Biochemist: We have an antibody Fv against an RpiR family transcriptional regulator from Ligilactobacillus saerimneri. Numbering runs sequentially along each chain shown.
Target: MNDQNIINVIYSKLAGMRPTDQKIAQVLLEDPTRAVDFTISQLARLATVSDASVTRFCKSLALTGFHQLKIELAKAANDQTNYYQQVNADNIQKSIG
Starting design: VH: QVQLVQSGAEVKKPGSSVKVSCKASGYTFTDFEMHWVRQAPGQGLEWMGWIFPMFDETQYNEKFKGRVTITADKSTSTAYMELSSLRSEDTAVYYCARLDEGDDYWGQGTTVTVSS VL: DIQMTQSPSSLSASVGDRVTITCKASQNINRYLAWYQQKPGKAPKSLISSASKLVSGVPSRFSGSGSGTDFTLTISSLQPEDFATYFCQQDYSDAYTFGQGTKVEIK

The predicted pose of the binder on its target:
């Protein structure tokens, strides 16, 4: 499976996304490194969508949910393998939702 | 295995209300939208609305706005659809469904008959 | 509202025939189109998601194509269990809509 950079996947799908997904994508694409730190509600508010819309967006990218999206954003934001390990450890905390 | 079990058939008079239940099992109830779809005798499928239980968020078909209320009880993993001001054209089979991009599950359907 | 119009509304076919059903959306819905099969007295069953993605367990004689406004469901060689009503459905909008259905009958 081609699991290229999630940011590249979002760019490639952007024109074909439904309207609420496009709003979310645009927020993520403006500052991908900053997006790693969003809560689901912060992202929803910035995109002017609901929390449910963020969950649907994640599923449309074949992700299980927002936690997995944050992992993929962290991978994309960082070229060094050590940063991925650090970001993944921080994202294991399960209090978002 | 995912299962959606609906409440039994109902016979109602015009002007009354009906509330159909849908008990979900076999998955995390709060993680998925629950949809309601009805089908009048000999007719097609008509989408009524959905609820996302995690956020208690709903979306309704404009045709039914003002008459339909969709709710969920997270503690019992049960969704409800209430339709008020019933008319004879509301006679239909009412389905609950977890619609998730081809990973779809449907309840057995609840027949609601509206007659005087 | 996004209207979904199917054609034909019904058709008669024989076992082994190639069957084609079309669905037209009132606006561009990209690939946000599903196909369902329904037999009398039963709940609908998902066949195709995302215009062309075959649902697990669905026979390979079923295929979907199209994007934008024009979509097609094809049954390459009709089997006895395929006599049913078929519905398209869009999930491009938060407010879903179904096509009116196409009944496939024995000739």
């Amino acid at each position: 499976m081609n699991d290229q950079n999630i940011i590249n996947v979002i760019y490639s799908k952007l024109a074909g996304m439904r309207p609420t997904d496009q709003k979310i994508a645009q927020v993520l694409l403006e500052d991908p490194t900053r997006a790693v730190d969003f809560t689901i509600s912060q992202l929803a508010r910035l995109a002017t969508v609901s929390d449910a819309s963020v969950t649907r967006f994640c599923k449309s990218l074949a992700l299980t949910g927002f936690h997995q999206l944050k992992i993929e954003l962290a991978k994309a934001a960082n070229d060094q393998t050590n940063y991925y390990q650090q970001v993944n450890a921080d994202n294991i905390q399960k209090s978002i939702g | 295995q995912v299962q959606l079990v609906q409440s039994g058939a109902e016979v109602k008079k015009p002007g009354s209300s009906v509330k159909v239940s849908c008990k979900a099992s076999g998955y995390t109830f709060t993680d998925f939208e629950m949809h309601w779809v009805r089908q009048a005798p000999g007719q097609g499928l008509e989408w009524m609305g959905w609820i996302f239980p995690m956020f208690d968020e709903t979306q309704y078909n404009e045709k039914f706005k003002g008459r339909v209320t969709i709710t969920a009880d997270k503690s019992t993993s049960t969704a409800y659809m209430e339709l008020s001001s019933l008319r004879s054209e509301d006679t239909a089979v009412y389905y609950c469904a977890r619609l998730d991009e081809g990973d779809d599950y449907w309840g057995q359907g609840t027949t609601v008959t509206v007659s005087s | 509202d996004i209207q979904m119009t199917q054609s034909p509304s019904s058709l008669s076919a024989s076992v082994g025939d190639r069957v084609t059903i079309t669905c037209k959306a009132s606006q561009n819905i990209n690939r946000y189109l599903a196909w369902y099969q329904q037999k009398p007295g039963k709940a609908p069953k998902s066949l195709i998601s995302s215009a062309s993605k075959l649902v697990s367990g669905v026979p390979s004689r079923f295929s979907g194509s199209g994007s934008g406004t024009d979509f097609t469901l094809t049954i390459s060689s009709l089997q006895p269990e395929d006599f049913a009503t078929y519905f398209c459905q869009q999930d491009y909008s938060d407010a879903y809509t179904f096509g009116q259905g196409t009944k496939v009958e024995i000739k």
How does it sit?

Structural biologist: Between them, the two chains touch mainly two stretches of the target, residues 16 to 19 and 50 to 59. On HC, F52 and F55 in CDR-H2 pack around target A52, with F52 also on T55 and F55 on I40 and D51. HC E57 hydrogen-bonds to S50, while E33 in CDR-H1 pairs with R56 and E101 in CDR-H3 with R18. On LC, N30 and Y32 in CDR-L1 cover G16, M17 and R18, and D91, Y92 and D94 in CDR-L3 reach R18, P19 and R56. The structures are computed, and each effect we discuss comes from a prediction model's interface score, with no experiment behind it.

Biochemist: Start with CDR-H2. Is HC F52->L likely to hurt the interaction with the target?

Structural biologist: No, the interaction is predicted to stay about the same, so the reference doesn't change. L52 still packs on target A52 but loses T55, and neighbouring F55 lets go of A52. Leucine is also greasy, which probably preserves enough of the contact.

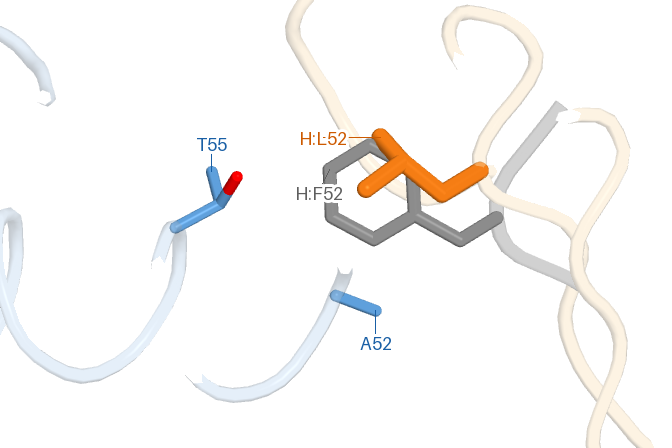
Close-up of HC F52->L, with the old side chain in gray, the new one in orange and target residues A52 and T55 in blue. Only one of the repeated predictions is pictured each time, with dashes for its possible hydrogen bonds; the text goes by what most predictions agree on, which may be fewer bonds.

Biochemist: Does HC W50->Y/LC Y32->D give this binder better predicted affinity for the target than the reference has?

Structural biologist: No, much poorer affinity is predicted, and the reference stays. HC W50, in CDR-H2, has no steady target contact to lose, whereas LC Y32 packs on M17 and R18. The variant's pose is too uncertain to read new contacts from. Losing the aromatic ring at 32 may matter, but this round can't separate the two mutations.

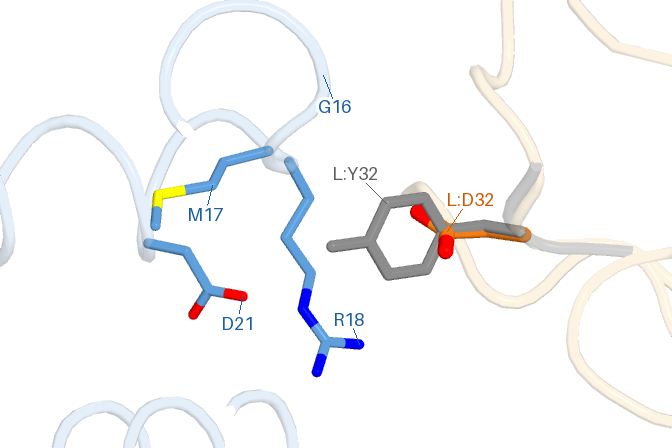
Close-up of LC Y32->D laid onto the earlier design's pose, with target residues G16, M17, R18 and D21.

Biochemist: Is the HC F52->R/HC D100->T/LC S93->Y variant predicted to bind the target less well than the reference?

Structural biologist: Yes, much weaker binding is predicted, and the variant is dropped. F52 packs on target A52 and T55; D100 in CDR-H3 and S93 in CDR-L3 only graze K59 and R56. No reliable pose comes back. One plausible reason is that arginine puts a charge where a greasy ring was, though any of the three could be responsible.

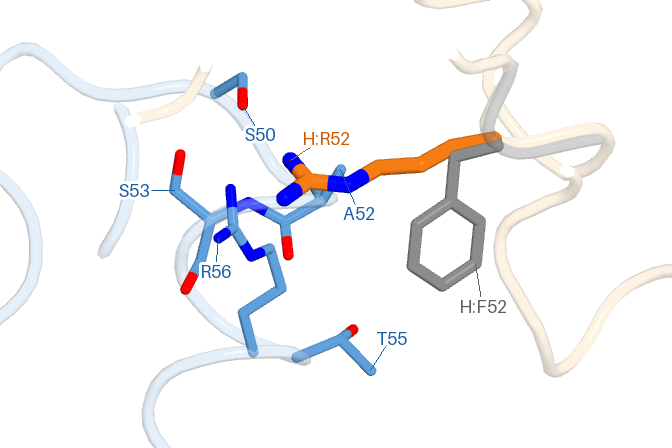
Close-up of HC F52->R laid onto the earlier design's pose, with target residues S50, A52, S53, T55 and R56.

Biochemist: Now the light chain. Say whether LC N30->P/D91->N/Y92->K raises predicted binding.

Structural biologist: It doesn't; the prediction is a large drop, and the reference holds. N30 hydrogen-bonds to the backbone of G16, D91 reaches R18 through its own backbone, and Y92 packs on R18 and P19. The model can't place the variant with confidence. Lysine near R18 brings like charges together, which probably doesn't help, but the mutations aren't separated.

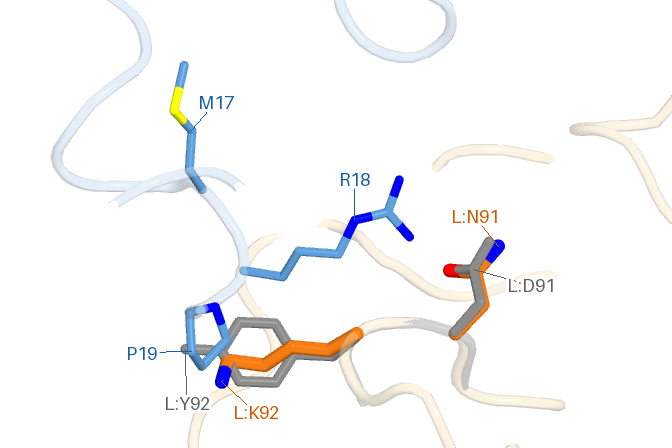
Close-up of LC D91->N and Y92->K laid onto the earlier design's pose, with target residues M17, R18 and P19.

Biochemist: Take position 30 alone, then. Is LC N30->K likely to hurt the interaction?

Structural biologist: No, it should actually help, by a plain margin in the prediction, and it becomes the new reference. N30 bonds to the backbone of G16; K30 bonds instead to the backbone of A15 and M17 and still packs on G16. The longer side chain probably gives it that reach. The gain comes even though HC E101 loses its salt bridge with R18.

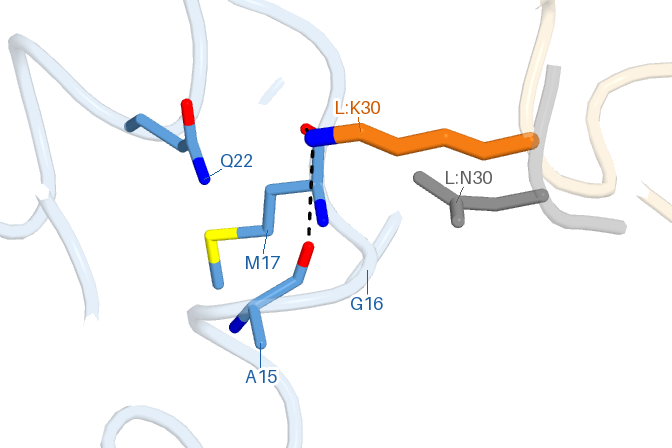
Close-up of LC N30->K, with target residues A15, G16, M17 and Q22.

Biochemist: With K30 in place, does HC F52->V/LC Y32->R give better predicted affinity than the reference has?

Structural biologist: No, poorer affinity is predicted, and the reference stays. In the reference, Y32 packs on M17 and R18 and hydrogen-bonds to the backbone of R18. R32 keeps only the packing on R18, with like charges close together, a likely penalty. V52 keeps target A52 but loses T55, so it may contribute too.

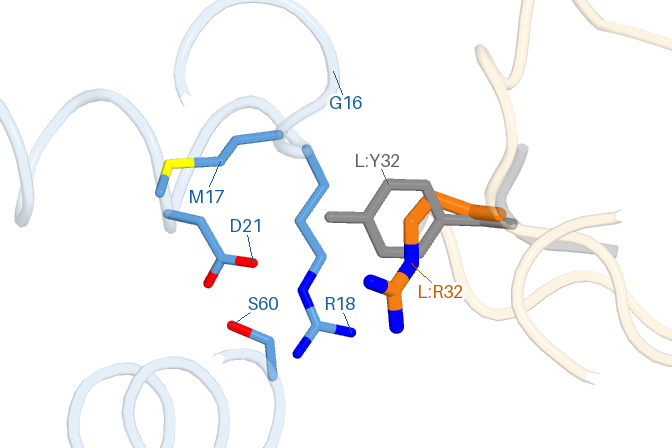
Close-up of LC Y32->R, with target residues G16, M17, R18, D21 and S60.

Biochemist: What about an acid there? Is the LC Y32->E/Y92->H variant predicted to bind less well than the reference?

Structural biologist: Yes, far weaker binding is predicted, so it isn't carried forward. Both tyrosines pack on R18, with Y32 also on M17 and Y92 on P19. The new pose isn't dependable, so the replacement contacts are unknown. Glutamate's opposite charge to R18 evidently doesn't rescue the pair, but the blame can't yet be assigned.

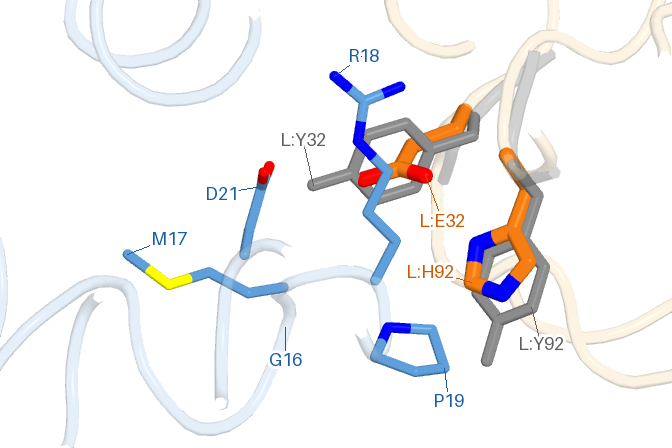
Close-up of LC Y32->E and Y92->H laid onto the earlier design's pose, with target residues G16, M17, R18, P19 and D21.

Biochemist: Say whether HC M54->L/LC K30->N raises predicted binding.

Structural biologist: It doesn't; it is predicted to lower it, and the reference stays. HC 54, in CDR-H2, has no steady target contact before or after. At LC 30, asparagine returns to the single backbone bond with G16, giving up A15 and M17, and Y32 loses its bond to the backbone of R18. The shorter side chain is the likelier cause, consistent with the gain from N30->K alone.

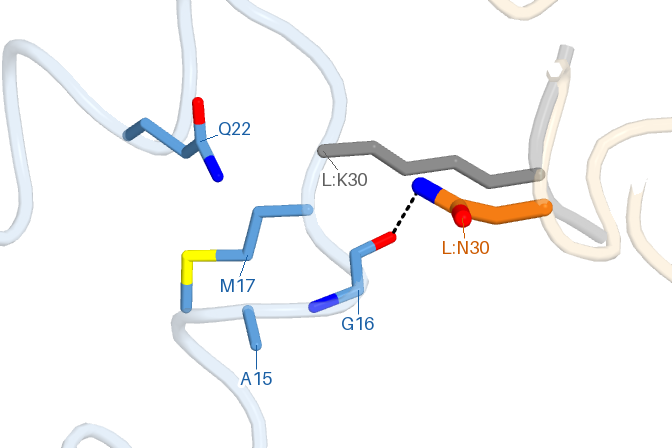
Close-up of LC K30->N, with target residues A15, G16, M17 and Q22.

Biochemist: Is HC W50->S/HC E101->Q/LC S93->D likely to hurt the interaction with the target?

Structural biologist: No, the prediction says it helps, plainly, and all three mutations enter the reference. The direct contacts don't explain why. W50 loses its packing on R56, Q101 merely brushes K59 and S60 as E101 did, and D93 makes no steady contact, like S93. Nearby, though, LC D91 gains a salt bridge with R18 and D94 now touches T20, while HC E33 loses its packing on R56. Which mutation deserves credit is open.

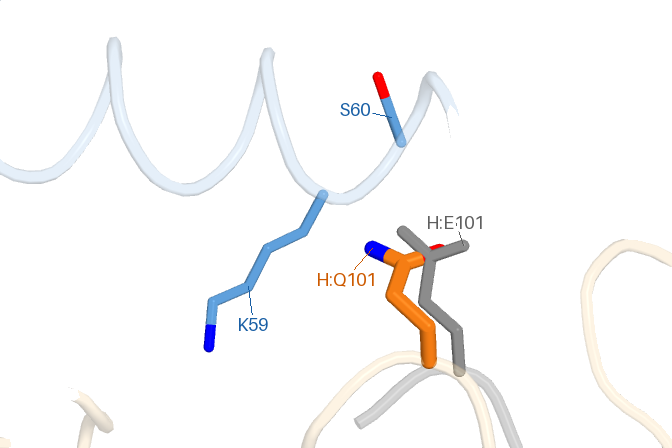
Close-up of HC E101->Q, with target residues K59 and S60.

Biochemist: Does HC F55->L give better predicted affinity than the reference has?

Structural biologist: No, poorer affinity is predicted, and F55 stays. Phenylalanine packs on I40, D51 and target A52; leucine keeps only D51. HC E33 and E57 pick up contacts around target residues 50 to 52, but they don't seem to compensate. The smaller, non-aromatic side chain probably fills this spot less well, and here the mutation stands alone.

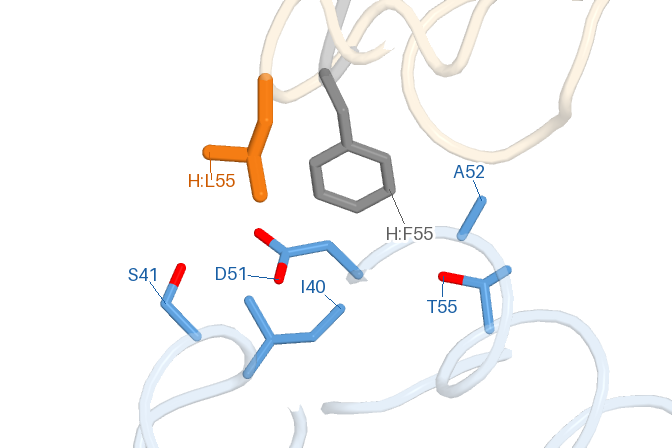
Close-up of HC F55->L, with target residues I40, S41, D51, A52 and T55.

Biochemist: Back to the unresolved acid. Is the LC Y32->E variant, on its own, predicted to bind less well than the reference?

Structural biologist: Yes, much weaker binding is predicted, and Y32 remains. E32 scarcely meets R18, losing both the packing on M17 and R18 and the bond to the backbone of R18. D91's salt bridge with R18 and D94's contacts with T20 go as well. So glutamate is predicted to be harmful here by itself, probably because it can't replace the aromatic ring's contact.

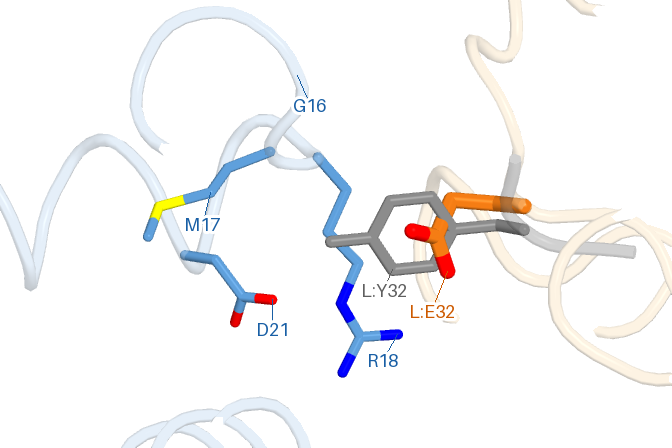
Close-up of LC Y32->E, with target residues G16, M17, R18 and D21.

Biochemist: Say whether HC F52->Q/LC Y32->H raises predicted binding.

Structural biologist: It does, plainly, according to the prediction, and the pair becomes the new reference. H32 still packs on R18 and now hydrogen-bonds to the backbone of G16, though it gives up M17. Q52 keeps target A52 and loses T55, while HC E57 adds packing on A52. D91's salt bridge with R18 disappears. Histidine is also aromatic and polar, which may be why it suits position 32, but the two mutations share the credit.

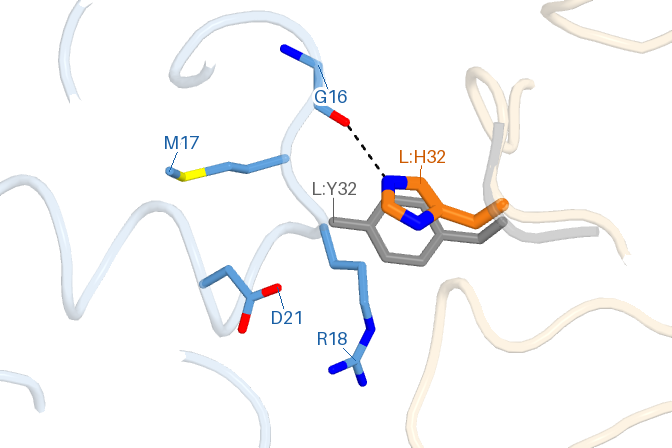
Close-up of LC Y32->H, with target residues G16, M17, R18 and D21.

Biochemist: Is HC E57->L/LC D94->Y/LC Y96->W likely to hurt the interaction?

Structural biologist: Yes, it is predicted to hurt it badly, and the reference stands. E57 bonds to S50 and to the backbone of target A52, D94 forms salt bridges with R18 and R56, and Y96 in CDR-L3 hydrogen-bonds to R56. The variant has no trustworthy pose. Removing two negative charges beside a basic, polar surface is a reasonable suspect, but the three can't be untangled.

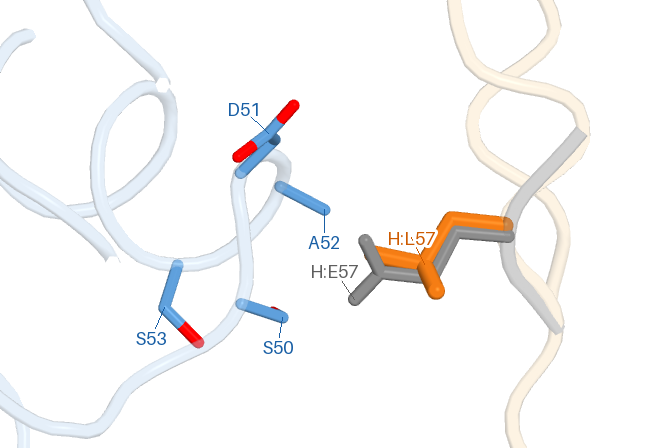
Close-up of HC E57->L laid onto the earlier design's pose, with target residues S50, D51, A52 and S53.

Biochemist: Does HC D100->S/LC K30->N give better predicted affinity than the reference has?

Structural biologist: No, poorer affinity is predicted, so neither is kept. D100 now holds a salt bridge with K59, and uncharged serine only skims that lysine. N30 again swaps the A15 and M17 backbone bonds for one to G16. Either loss could explain the drop.

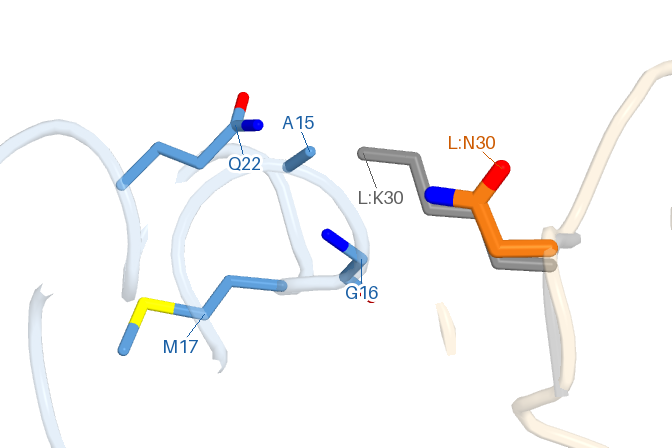
Close-up of LC K30->N, with target residues A15, G16, M17 and Q22.

Biochemist: Is the LC K30->L/Y92->V/Y96->W variant predicted to bind less well than the reference?

Structural biologist: Yes, far weaker binding is predicted, and the reference is unchanged. L30 can't make K30's hydrogen bonds and only grazes A15, G16 and M17. V92 loses Y92's firm hold on R18 and P19, and W96 loses the bond to R56. Polar and aromatic contacts vanish together, so no single mutation takes the blame.

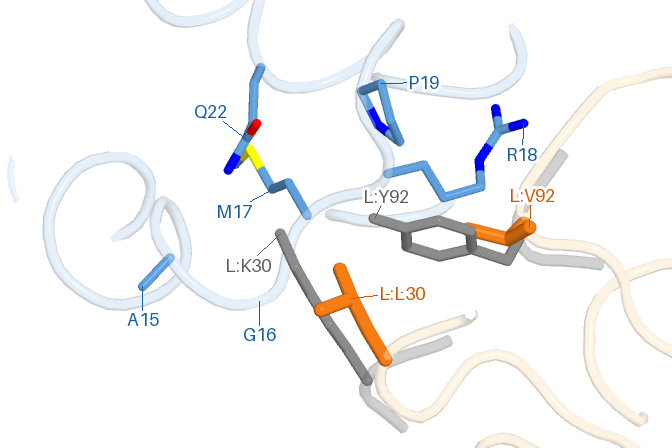
Close-up of LC K30->L and Y92->V, with target residues A15, G16, M17, R18, P19 and Q22.

Biochemist: Which design is the overall best, then?

Structural biologist: The one from the HC F52->Q/LC Y32->H round, predicted to be far better than the start. It carries HC W50->S, F52->Q and E101->Q, and LC N30->K, Y32->H and S93->D.
Final design: VH: QVQLVQSGAEVKKPGSSVKVSCKASGYTFTDFEMHWVRQAPGQGLEWMGSIQPMFDETQYNEKFKGRVTITADKSTSTAYMELSSLRSEDTAVYYCARLDQGDDYWGQGTTVTVSS VL: DIQMTQSPSSLSASVGDRVTITCKASQNIKRHLAWYQQKPGKAPKSLISSASKLVSGVPSRFSGSGSGTDFTLTISSLQPEDFATYFCQQDYDDAYTFGQGTKVEIK

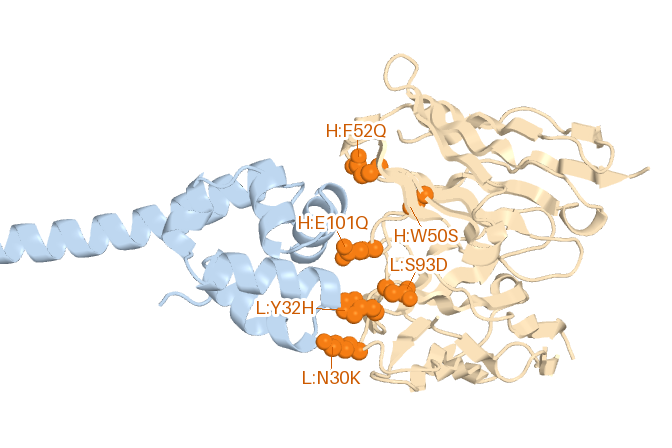
The whole final complex, with the target in pale blue, the binder in pale orange and the side chains that differ from the start as orange spheres.

Biochemist: So what does this target want from a binder?

Structural biologist: On LC, the predictions favor a long, hydrogen-bonding side chain at 30 to reach the backbone around G16; lysine over asparagine is the clearest gain. Position 32 favors an aromatic that can also hydrogen-bond, tyrosine or histidine. Avoid glutamate there, and probably aspartate and arginine, which were only tried in combinations.

On HC, keep phenylalanine at 55 to fill the spot by I40, D51 and A52. Position 52 is more tolerant: leucine is neutral and glutamine sits in the best design, but arginine appears only in a poor combination.

The target's R18, R56 and K59 favor acidic partners: HC E33 and D100, and LC D94. HC E57 serves S50 and the backbone of A52 instead. Keep these, along with LC Y92 and Y96, though the evidence from mutating them is always mixed with other changes, and E33 is never tested. Be wary of greasy replacements at HC 57 and LC 92, and of lysine at LC 92 beside R18.